# Editing a minibinder against an alpha/beta hydrolase

The target is an alpha/beta hydrolase from Cytophagales.

Target sequence: MVIFSHGYGQNKGGANLAYNYLTHHLASEGYLVASVQHELPTDSLLPLTGKPQVVRRSNWERGAANLLFVLSELKKRSPHLDFKHVILVGHSNGGDMTALFAHKYPHLISKIVTLDNRRMELPRTKKPGVYSLRSSDQPADEGVLPTADEQKKYKITVIKLPATIHNDMDEDATEPQRKEIISYLMTFLAD

Starting binder: MTLEEILDEFMEEINSKGKLVLENEDGTRLIVYNARVTDDVAEFDSALIKPDGSEIRFTIYRRKQ

Folding the sequences together gives this model.
Amino acid sequence: MVIFSHGYGQNKGGANLAYNYLTHHLASEGYLVASVQHELPTDSLLPLTGKPQVVRRSNWERGAANLLFVLSELKKRSPHLDFKHVILVGHSNGGDMTALFAHKYPHLISKIVTLDNRRMELPRTKKPGVYSLRSSDQPADEGVLPTADEQKKYKITVIKLPATIHNDMDEDATEPQRKEIISYLMTFLAD
Amino acid sequence: MTLEEILDEFMEEINSKGKLVLENEDGTRLIVYNARVTDDVAEFDSALIKPDGSEIRFTIYRRKQ
Repeated sequence: MVIFSHGYGQNKGGANLAYNYLTHHLASEGYLVASVQHELPTDSLLPLTGKPQVVRRSNWERGAANLLFVLSELKKRSPHLDFKHVILVGHSNGGDMTALFAHKYPHLISKIVTLDNRRMELPRTKKPGVYSLRSSDQPADEGVLPTADEQKKYKITVIKLPATIHNDMDEDATEPQRKEIISYLMTFLAD
Repeated sequence: MTLEEILDEFMEEINSKGKLVLENEDGTRLIVYNARVTDDVAEFDSALIKPDGSEIRFTIYRRKQ
């Protein structure tokens, strides 16, 4: 099972549907996928000023709580699904929520995959497994990415996409960019 | 009723009912209110509604049967 978390969509709606090239491909491969809408029109907007680790923390805590609730309720209703191999995938701010979830509930998930999360530290863990695709244009904040030694120690995979900007990891991705991201994603899920 | 049975029933009844509502013992409801099919994938627009009225929306994707 895969649970997907979208990036910042300004509460305009539909952000959870902006990754269909990934969620469709995962479903066609036999995964059950839930793409969570983290941004209702009545929600407070994501703070864009100030230190992200301070001003966005409550957003990430709510995102992690949403993921926990969806996971718990789907588990109650799906006794035949494999909940020992739950995978979380998240883009940008949704990747920061995904990383926070892995810090809080490492035993509920087998893997996380982040698409260019920049603000929340990736967990330095062998379990859950940690995989991250990085953009060509937006660096992660200090401490977010594991060092080369930490990557080796925890078997964490960090891949830079030299031709893909941060904002091109959703449906704005070109066909070659989509194929590259899908290829890495399927490799990580099979690992 | 399992989630897969719920989604199968919704696909069969989408034109007659408009939505499917399932409630558990604590009053939390799963609502499936729309479906789309593209190639070999079905998409189900869904919500979990807590007894206090707060909701979490999500779309379920699975291989079409």

All structures and binding effects described here are predicted by computation, not measured in a laboratory.

## The binder's fourth strand and nearby positions

Mutant 1 has histidine in place of binder Tyr61, which hydrogen-bonds to target Asn20, lies against Asn20, Thr23, His24 and Val33, and pairs its backbone with Val33. Is this a neutral change relative to the parent (the best design so far, here the starting binder)?

Prediction: Yes, about neutral, so the parent stays. Histidine loses target Asn20 and His24 but hydrogen-bonds to Thr23 and keeps the backbone pairing, which may compensate.

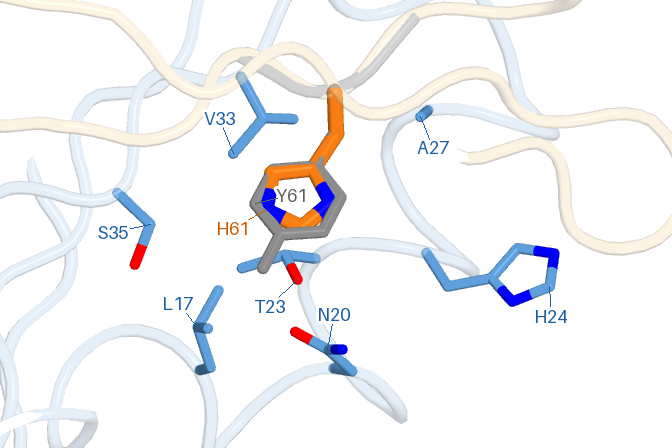
Histidine in place of binder Tyr61 near target Asn20, Thr23, His24 and Val33, with the old side chain gray, the new one orange and target residues blue. Throughout, dashed lines are the polar contacts of just the one model drawn; the discussion ignores those that don't recur across predictions.

Mutant 2 has glycine in place of binder Arg57, which rests on target Leu40 and forms a backbone hydrogen bond with Gln37. Does it bind less or more avidly than the parent?

Prediction: About equally avidly, and the edit is dropped. The Leu40 contact goes, but the backbone bond survives, suggesting that the side chain adds little.

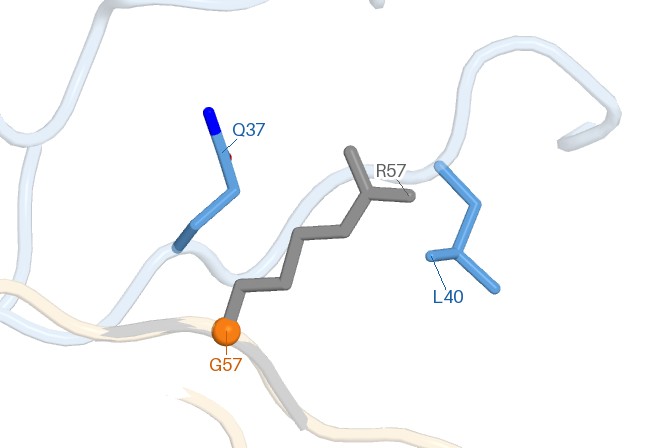
Glycine in place of binder Arg57, with target Gln37 and Leu40.

Mutant 3 has tryptophan in place of binder Asp26, which sits near the like-charged target Glu73, and threonine in place of binder Val41, which touches target His24, Ala27 and Ser28. Is the pair affinity-enhancing, affinity-reducing or neutral?

Prediction: Neutral, so neither edit is kept. Tryptophan removes the charge repulsion and reaches target Lys76, while threonine retains only His24. A gain may offset a loss, or both may be unimportant.

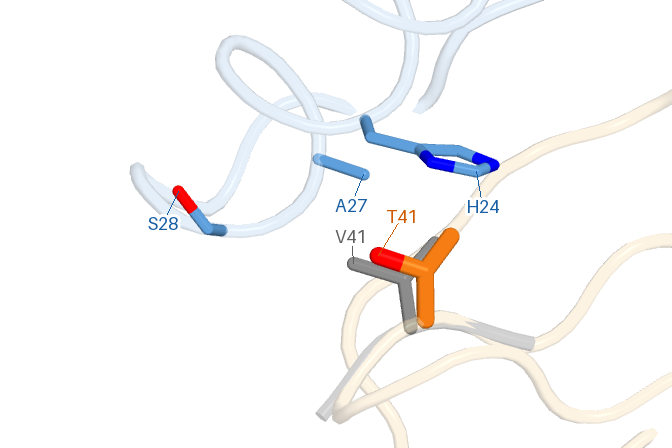
Threonine in place of binder Val41, with target His24, Ala27 and Ser28.

Mutant 4 has glutamate in place of binder Asp40, a loop residue that only grazes target Ser28. Is binding diminished?

Prediction: No, it is essentially unchanged, and the parent stands. Glutamate carries the same charge and is just as marginal a neighbor of Ser28.

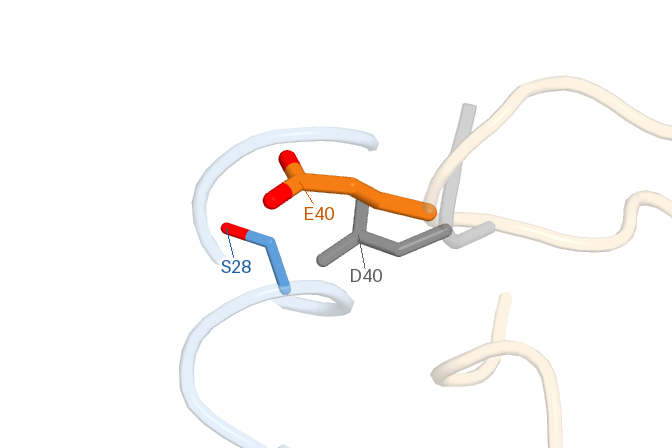
Glutamate in place of binder Asp40, with target Ser28.

## The binder's helix and the face of its sheet

Mutant 5 has asparagine in place of binder Glu4, a helix residue with no lasting hold on the target. Is this a neutral change for binding?

Prediction: Yes, neutral, and it is not retained. Asparagine merely brushes target Leu32, so the position appears peripheral in this parent.

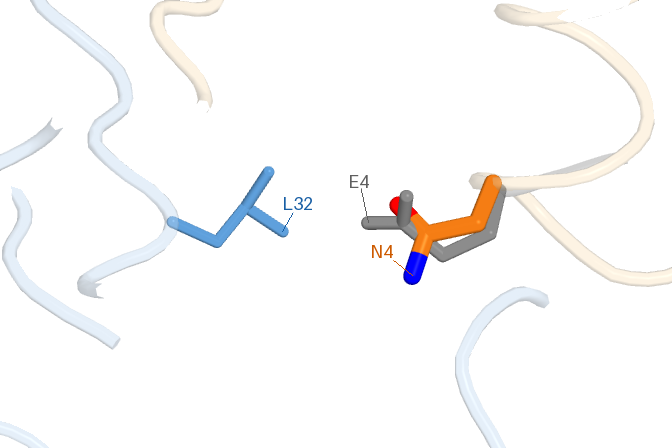
Asparagine in place of binder Glu4, with target Leu32.

Mutant 6 has arginine in place of binder Leu3, which meets target Arg77 through both packing and a backbone hydrogen bond. It also has methionine in place of binder Leu48, which sits against target Phe69, Val70 and Glu73. Does it bind less or more avidly?

Prediction: About equally avidly, leaving the parent in place. Binder Arg3 makes no stable contact, but binder Leu22 gains a backbone hydrogen bond to target Arg77. Methionine touches target Phe69, Glu73 and Leu74, plausibly supplying much the same nonpolar cover as leucine.

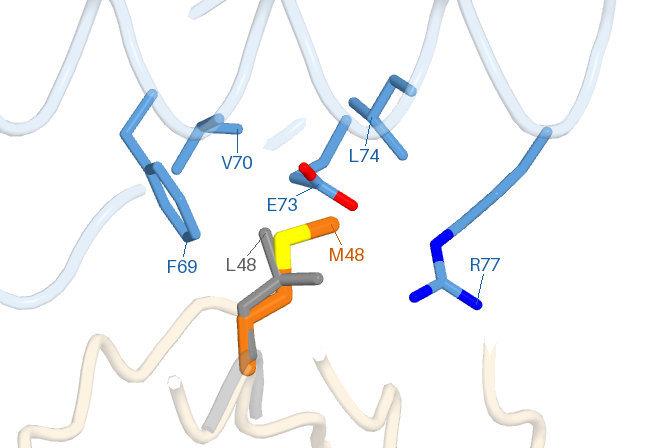
Methionine in place of binder Leu48, with target Phe69, Val70, Glu73 and Leu74.

Mutant 7 has asparagine in place of binder Leu48, the neighbor of target Phe69, Val70 and Glu73, and asparagine in place of binder Ile60, which rests on target Leu32. How would you classify it: affinity-enhancing, affinity-reducing or neutral?

Prediction: Strongly affinity-reducing, and it is discarded. The complex cannot be modelled with confidence, so no new contacts can be assigned. Burying polar amides against nonpolar surfaces is probably costly, though either edit or both could be responsible.

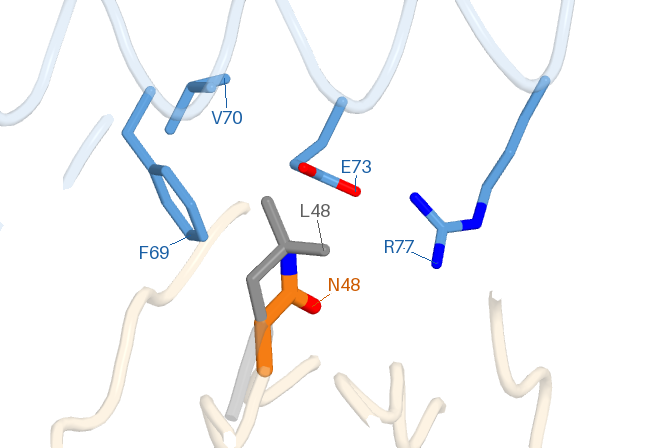
Asparagine in place of binder Leu48, with the mutant overlaid on the parent's pose beside target Phe69, Val70 and Glu73.

Mutant 8 has tryptophan in place of binder Tyr61, which hydrogen-bonds to target Asn20 and contacts Thr23, His24 and Val33. Is binding to the target diminished?

Prediction: No, it is about the same, so tyrosine stays. Tryptophan gives up target Asn20, adds Leu17 and Ser35, and preserves the backbone pairing with Val33. Together with the histidine mutant, this suggests that the site accepts aromatic rings of different sizes.

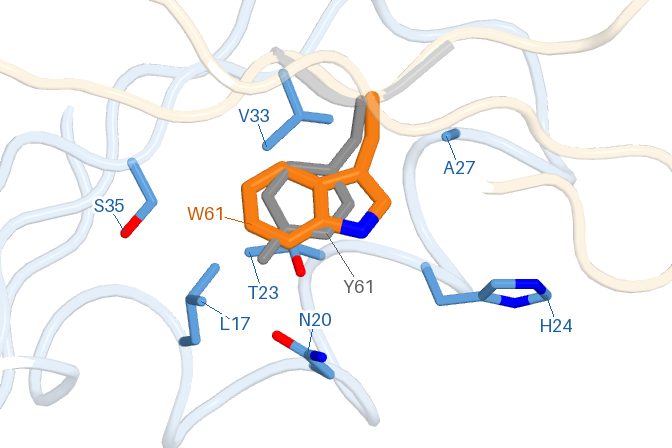
Tryptophan in place of binder Tyr61, with target Leu17, Thr23, His24, Val33 and Ser35.

Mutant 9 has serine in place of binder Leu3, the partner of target Arg77, and phenylalanine in place of binder Leu48, which covers target Phe69, Val70 and Glu73. Is the combination neutral for binding?

Prediction: Yes, neutral, and the parent is unchanged. Serine has no stable contact, and binder Leu22 again bonds to target Arg77. Phenylalanine keeps leucine's partners and also reaches Arg77, so there seems to be room for a larger nonpolar group.

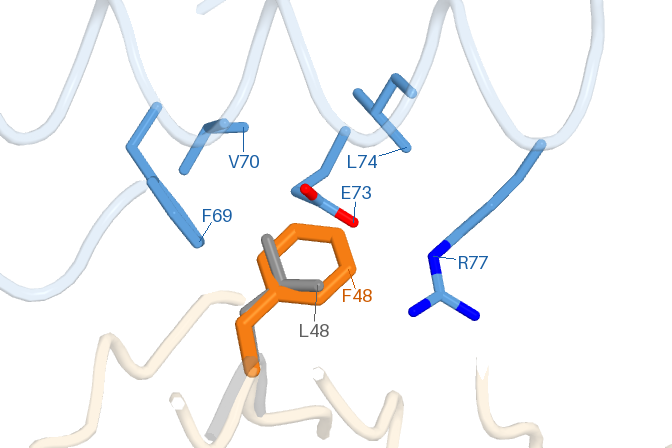
Phenylalanine in place of binder Leu48, with target Phe69, Val70, Glu73 and Arg77.

Mutant 10 has glutamine in place of binder Leu3, which holds target Arg77, and proline in place of binder Glu4, which has no regular partner. Does it bind less or more avidly than the parent?

Prediction: About equally avidly, and both edits are set aside. Neither new residue engages the target, and binder Thr2 leaves target Pro79. The backbone bond from binder Leu22 to target Arg77 reappears and may make up the difference.

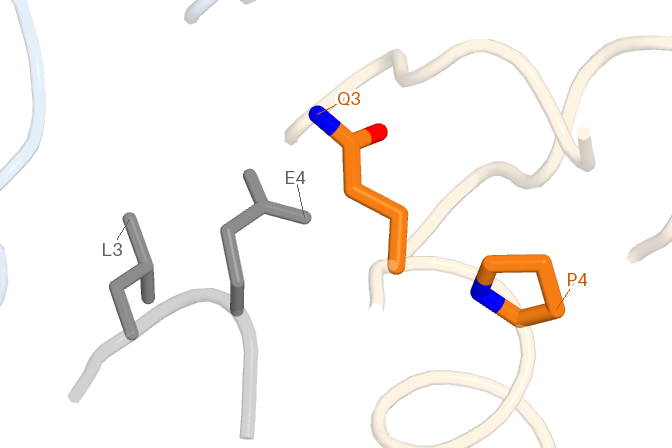
Glutamine and proline in place of binder Leu3 and Glu4, with the parent overlaid on the mutant's pose and no target residue close enough to draw.

Mutant 11 has only glutamate in place of binder Leu3, the residue lying against target Arg77. Is it affinity-enhancing, affinity-reducing or neutral?

Prediction: Neutral, so leucine remains. Despite its opposite charge, glutamate forms no lasting salt bridge with Arg77, which once more bonds to binder Leu22. This lone edit indicates that the contacts of binder Leu3 are replaceable.

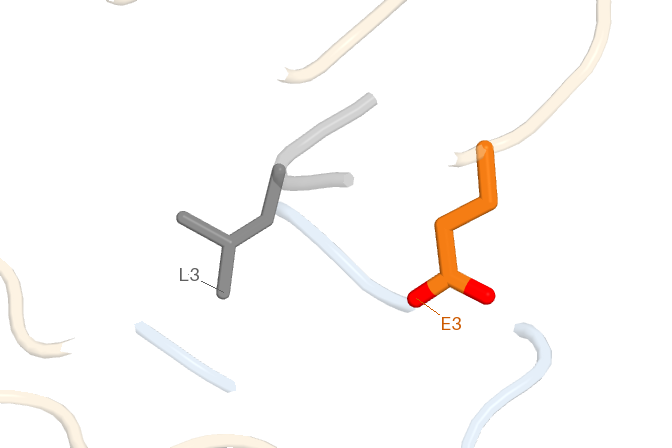
Glutamate in place of binder Leu3, with the parent overlaid on the mutant's pose and no target residue within drawing range.

## Facing the target helix from Asn66 to Arg77

Mutant 12 has valine in place of binder Ile56, which lies against target Asn66 and Phe69. Is binding diminished?

Prediction: No, it is enhanced, and this mutant becomes the parent. Valine keeps the same partners with one carbon fewer. Elsewhere, binder Thr2 reaches target His80, binder Glu4 hydrogen-bonds to target Ser78, and binder Leu22 bonds to target Arg77, while binder Phe58 leaves target Leu74. The smaller side chain may let the binder seat better, but similar bonds appear in neutral mutants, so the contacts do not fully explain the gain.

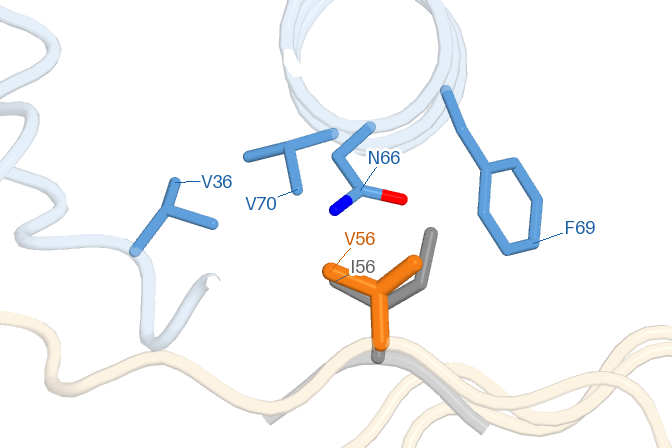
Valine in place of binder Ile56, with target Val36, Asn66, Phe69 and Val70.

Mutant 13 has arginine in place of binder Lys50, which leans on target Phe69. Is this a neutral change from the Val56 parent?

Prediction: Yes, neutral, and lysine stays. Arginine leans on the same ring, and either long, positive side chain probably serves.

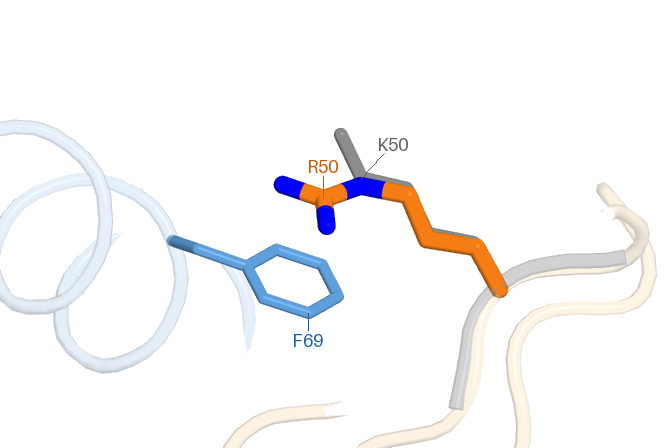
Arginine in place of binder Lys50, with target Phe69.

Mutant 14 has glutamine in place of binder Glu23, which is only fleetingly in touch with target Arg77. Does it bind less or more avidly?

Prediction: About equally avidly, and the edit is not kept. Glutamine has no consistent target contact, and the lost charge was apparently contributing little.

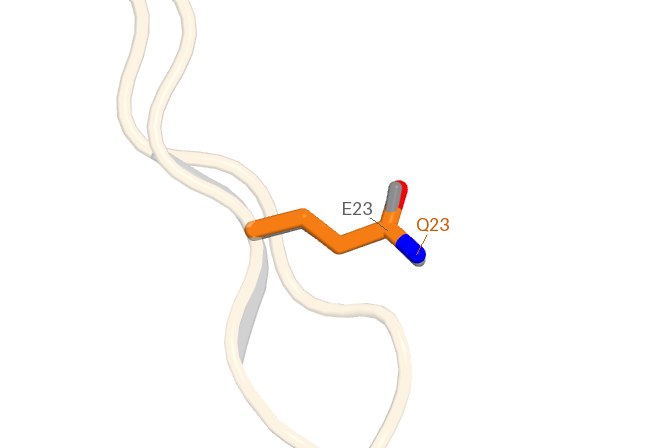
Glutamine in place of binder Glu23, with no target residue near enough to show.

Mutant 15 has alanine in place of binder Arg36, which skims target Leu17, and lysine in place of binder Leu48, which lies over target Phe69, Val70 and Glu73. Is it affinity-enhancing, affinity-reducing or neutral?

Prediction: Strongly affinity-reducing, so the Val56 parent stands. Alanine makes no stable contact. Lysine forms a salt bridge with target Glu73 and still touches Phe69, but loses Val70, and the binder's hold on target Arg77 and Ser78 loosens. The salt bridge may not repay the cost of burying a charge. That fits the tolerance of methionine and phenylalanine at position 48 and the poor result of the asparagine mutant, although the Arg36 edit could also contribute.

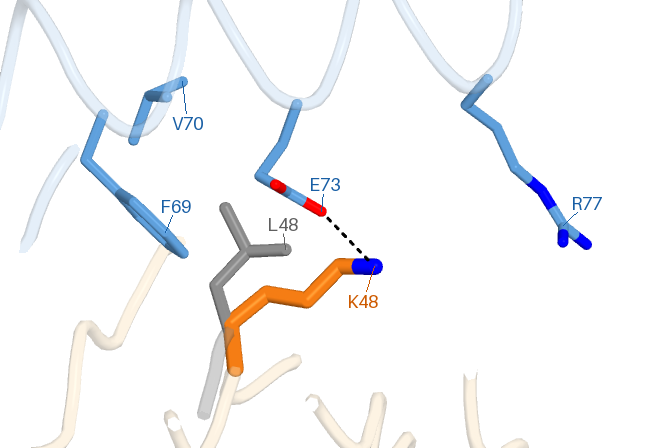
Lysine in place of binder Leu48, with target Phe69, Val70, Glu73 and Arg77.

## The binder's amino terminus and its third and fourth strands

Mutant 16 has aspartate in place of binder Thr2, which touches target His80, and leucine in place of binder Phe58, which presses on target Val36 and Val70. Is binding diminished?

Prediction: No, it is enhanced, and both edits pass into the new parent. Aspartate nestles against target Ser78, Pro79 and His80, hydrogen-bonding to the backbone and side chain of His80. Leucine makes only light contact with its surroundings, including target Val36 and Val70. The carboxylate may anchor the binder's terminus, or the smaller leucine may ease crowding, but neither edit is tested alone.

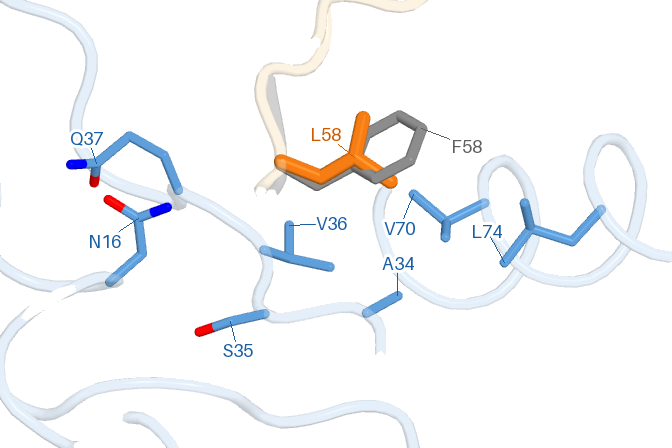
Leucine in place of binder Phe58, with target Ala34, Ser35, Val36, Gln37 and Val70.

Mutant 17 has arginine in place of binder Lys50, the neighbor of target Phe69, and lysine in place of binder Arg63, which hydrogen-bonds to the backbone of target Ser28. Is the pair neutral for binding?

Prediction: Yes, neutral, and neither is carried forward. Binder Arg50 stays on target Phe69, while binder Lys63 only grazes target Ala27 and Ser28. The lost hydrogen bond seems dispensable.

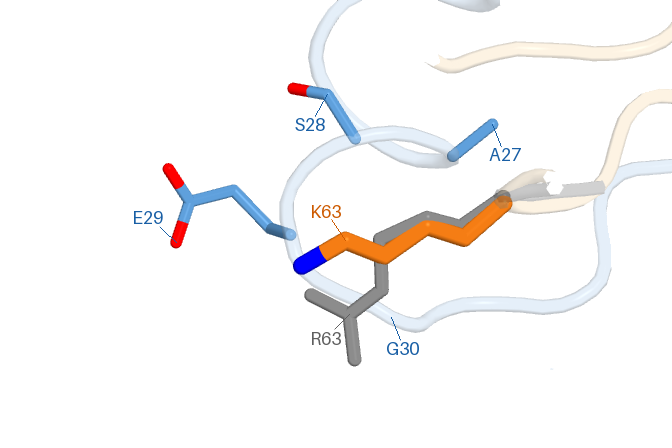
Lysine in place of binder Arg63, with target Ala27, Ser28, Glu29 and Gly30.

Mutant 18 has arginine in place of binder Lys50 alone, at the contact with target Phe69, now in the parent carrying Asp2, Val56 and Leu58. Does it bind less or more avidly?

Prediction: About equally avidly, so lysine is retained. Arginine again rests on Phe69, and the two residues appear interchangeable in this parent too.

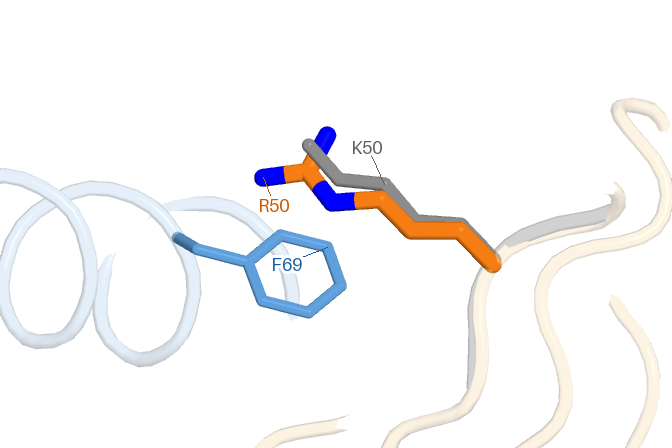
Arginine in place of binder Lys50, beside target Phe69.

## The resulting interface

The best design is mutant 16, with aspartate in place of Thr2, valine in place of Ile56 and leucine in place of Phe58. It is predicted to bind better than the starting binder, through a confidently modelled interface.

Final binder: MDLEEILDEFMEEINSKGKLVLENEDGTRLIVYNARVTDDVAEFDSALIKPDGSEVRLTIYRRKQ

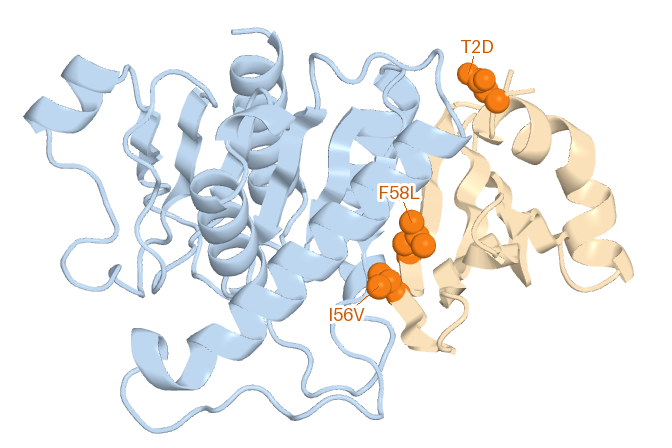
The whole final complex, with the target pale blue, the binder pale orange and the side chains that differ from the start as orange spheres.

The predictions favor a binder whose edge strand pairs with the target's backbone, here joining binder Arg57, Thr59 and Tyr61 to target Gln37, Ser35 and Val33. The side chain at binder position 57 appears optional, and tyrosine, histidine and tryptophan all suit position 61. Binder Asn24 and Glu43 add hydrogen bonds to target Glu73 and His24, respectively, though their importance is untested.

At the rim, the favored design has aspartate at binder position 2 against the target's Ser78 to His80 loop, introduced together with leucine at 58. Binder positions 3, 4, 23, 40 and 63 tolerate the edits tried, and position 50 takes lysine or arginine.

Against target Phe69 and Val70, the predictions favor nonpolar packing: valine rather than isoleucine at binder position 56, and leucine, methionine or phenylalanine at 48. Binder Ile60, beside target Leu32, is also safest left nonpolar. Both large predicted losses involve a polar or charged residue at position 48, each alongside a second edit, so such residues are best avoided there even when they offer a salt bridge.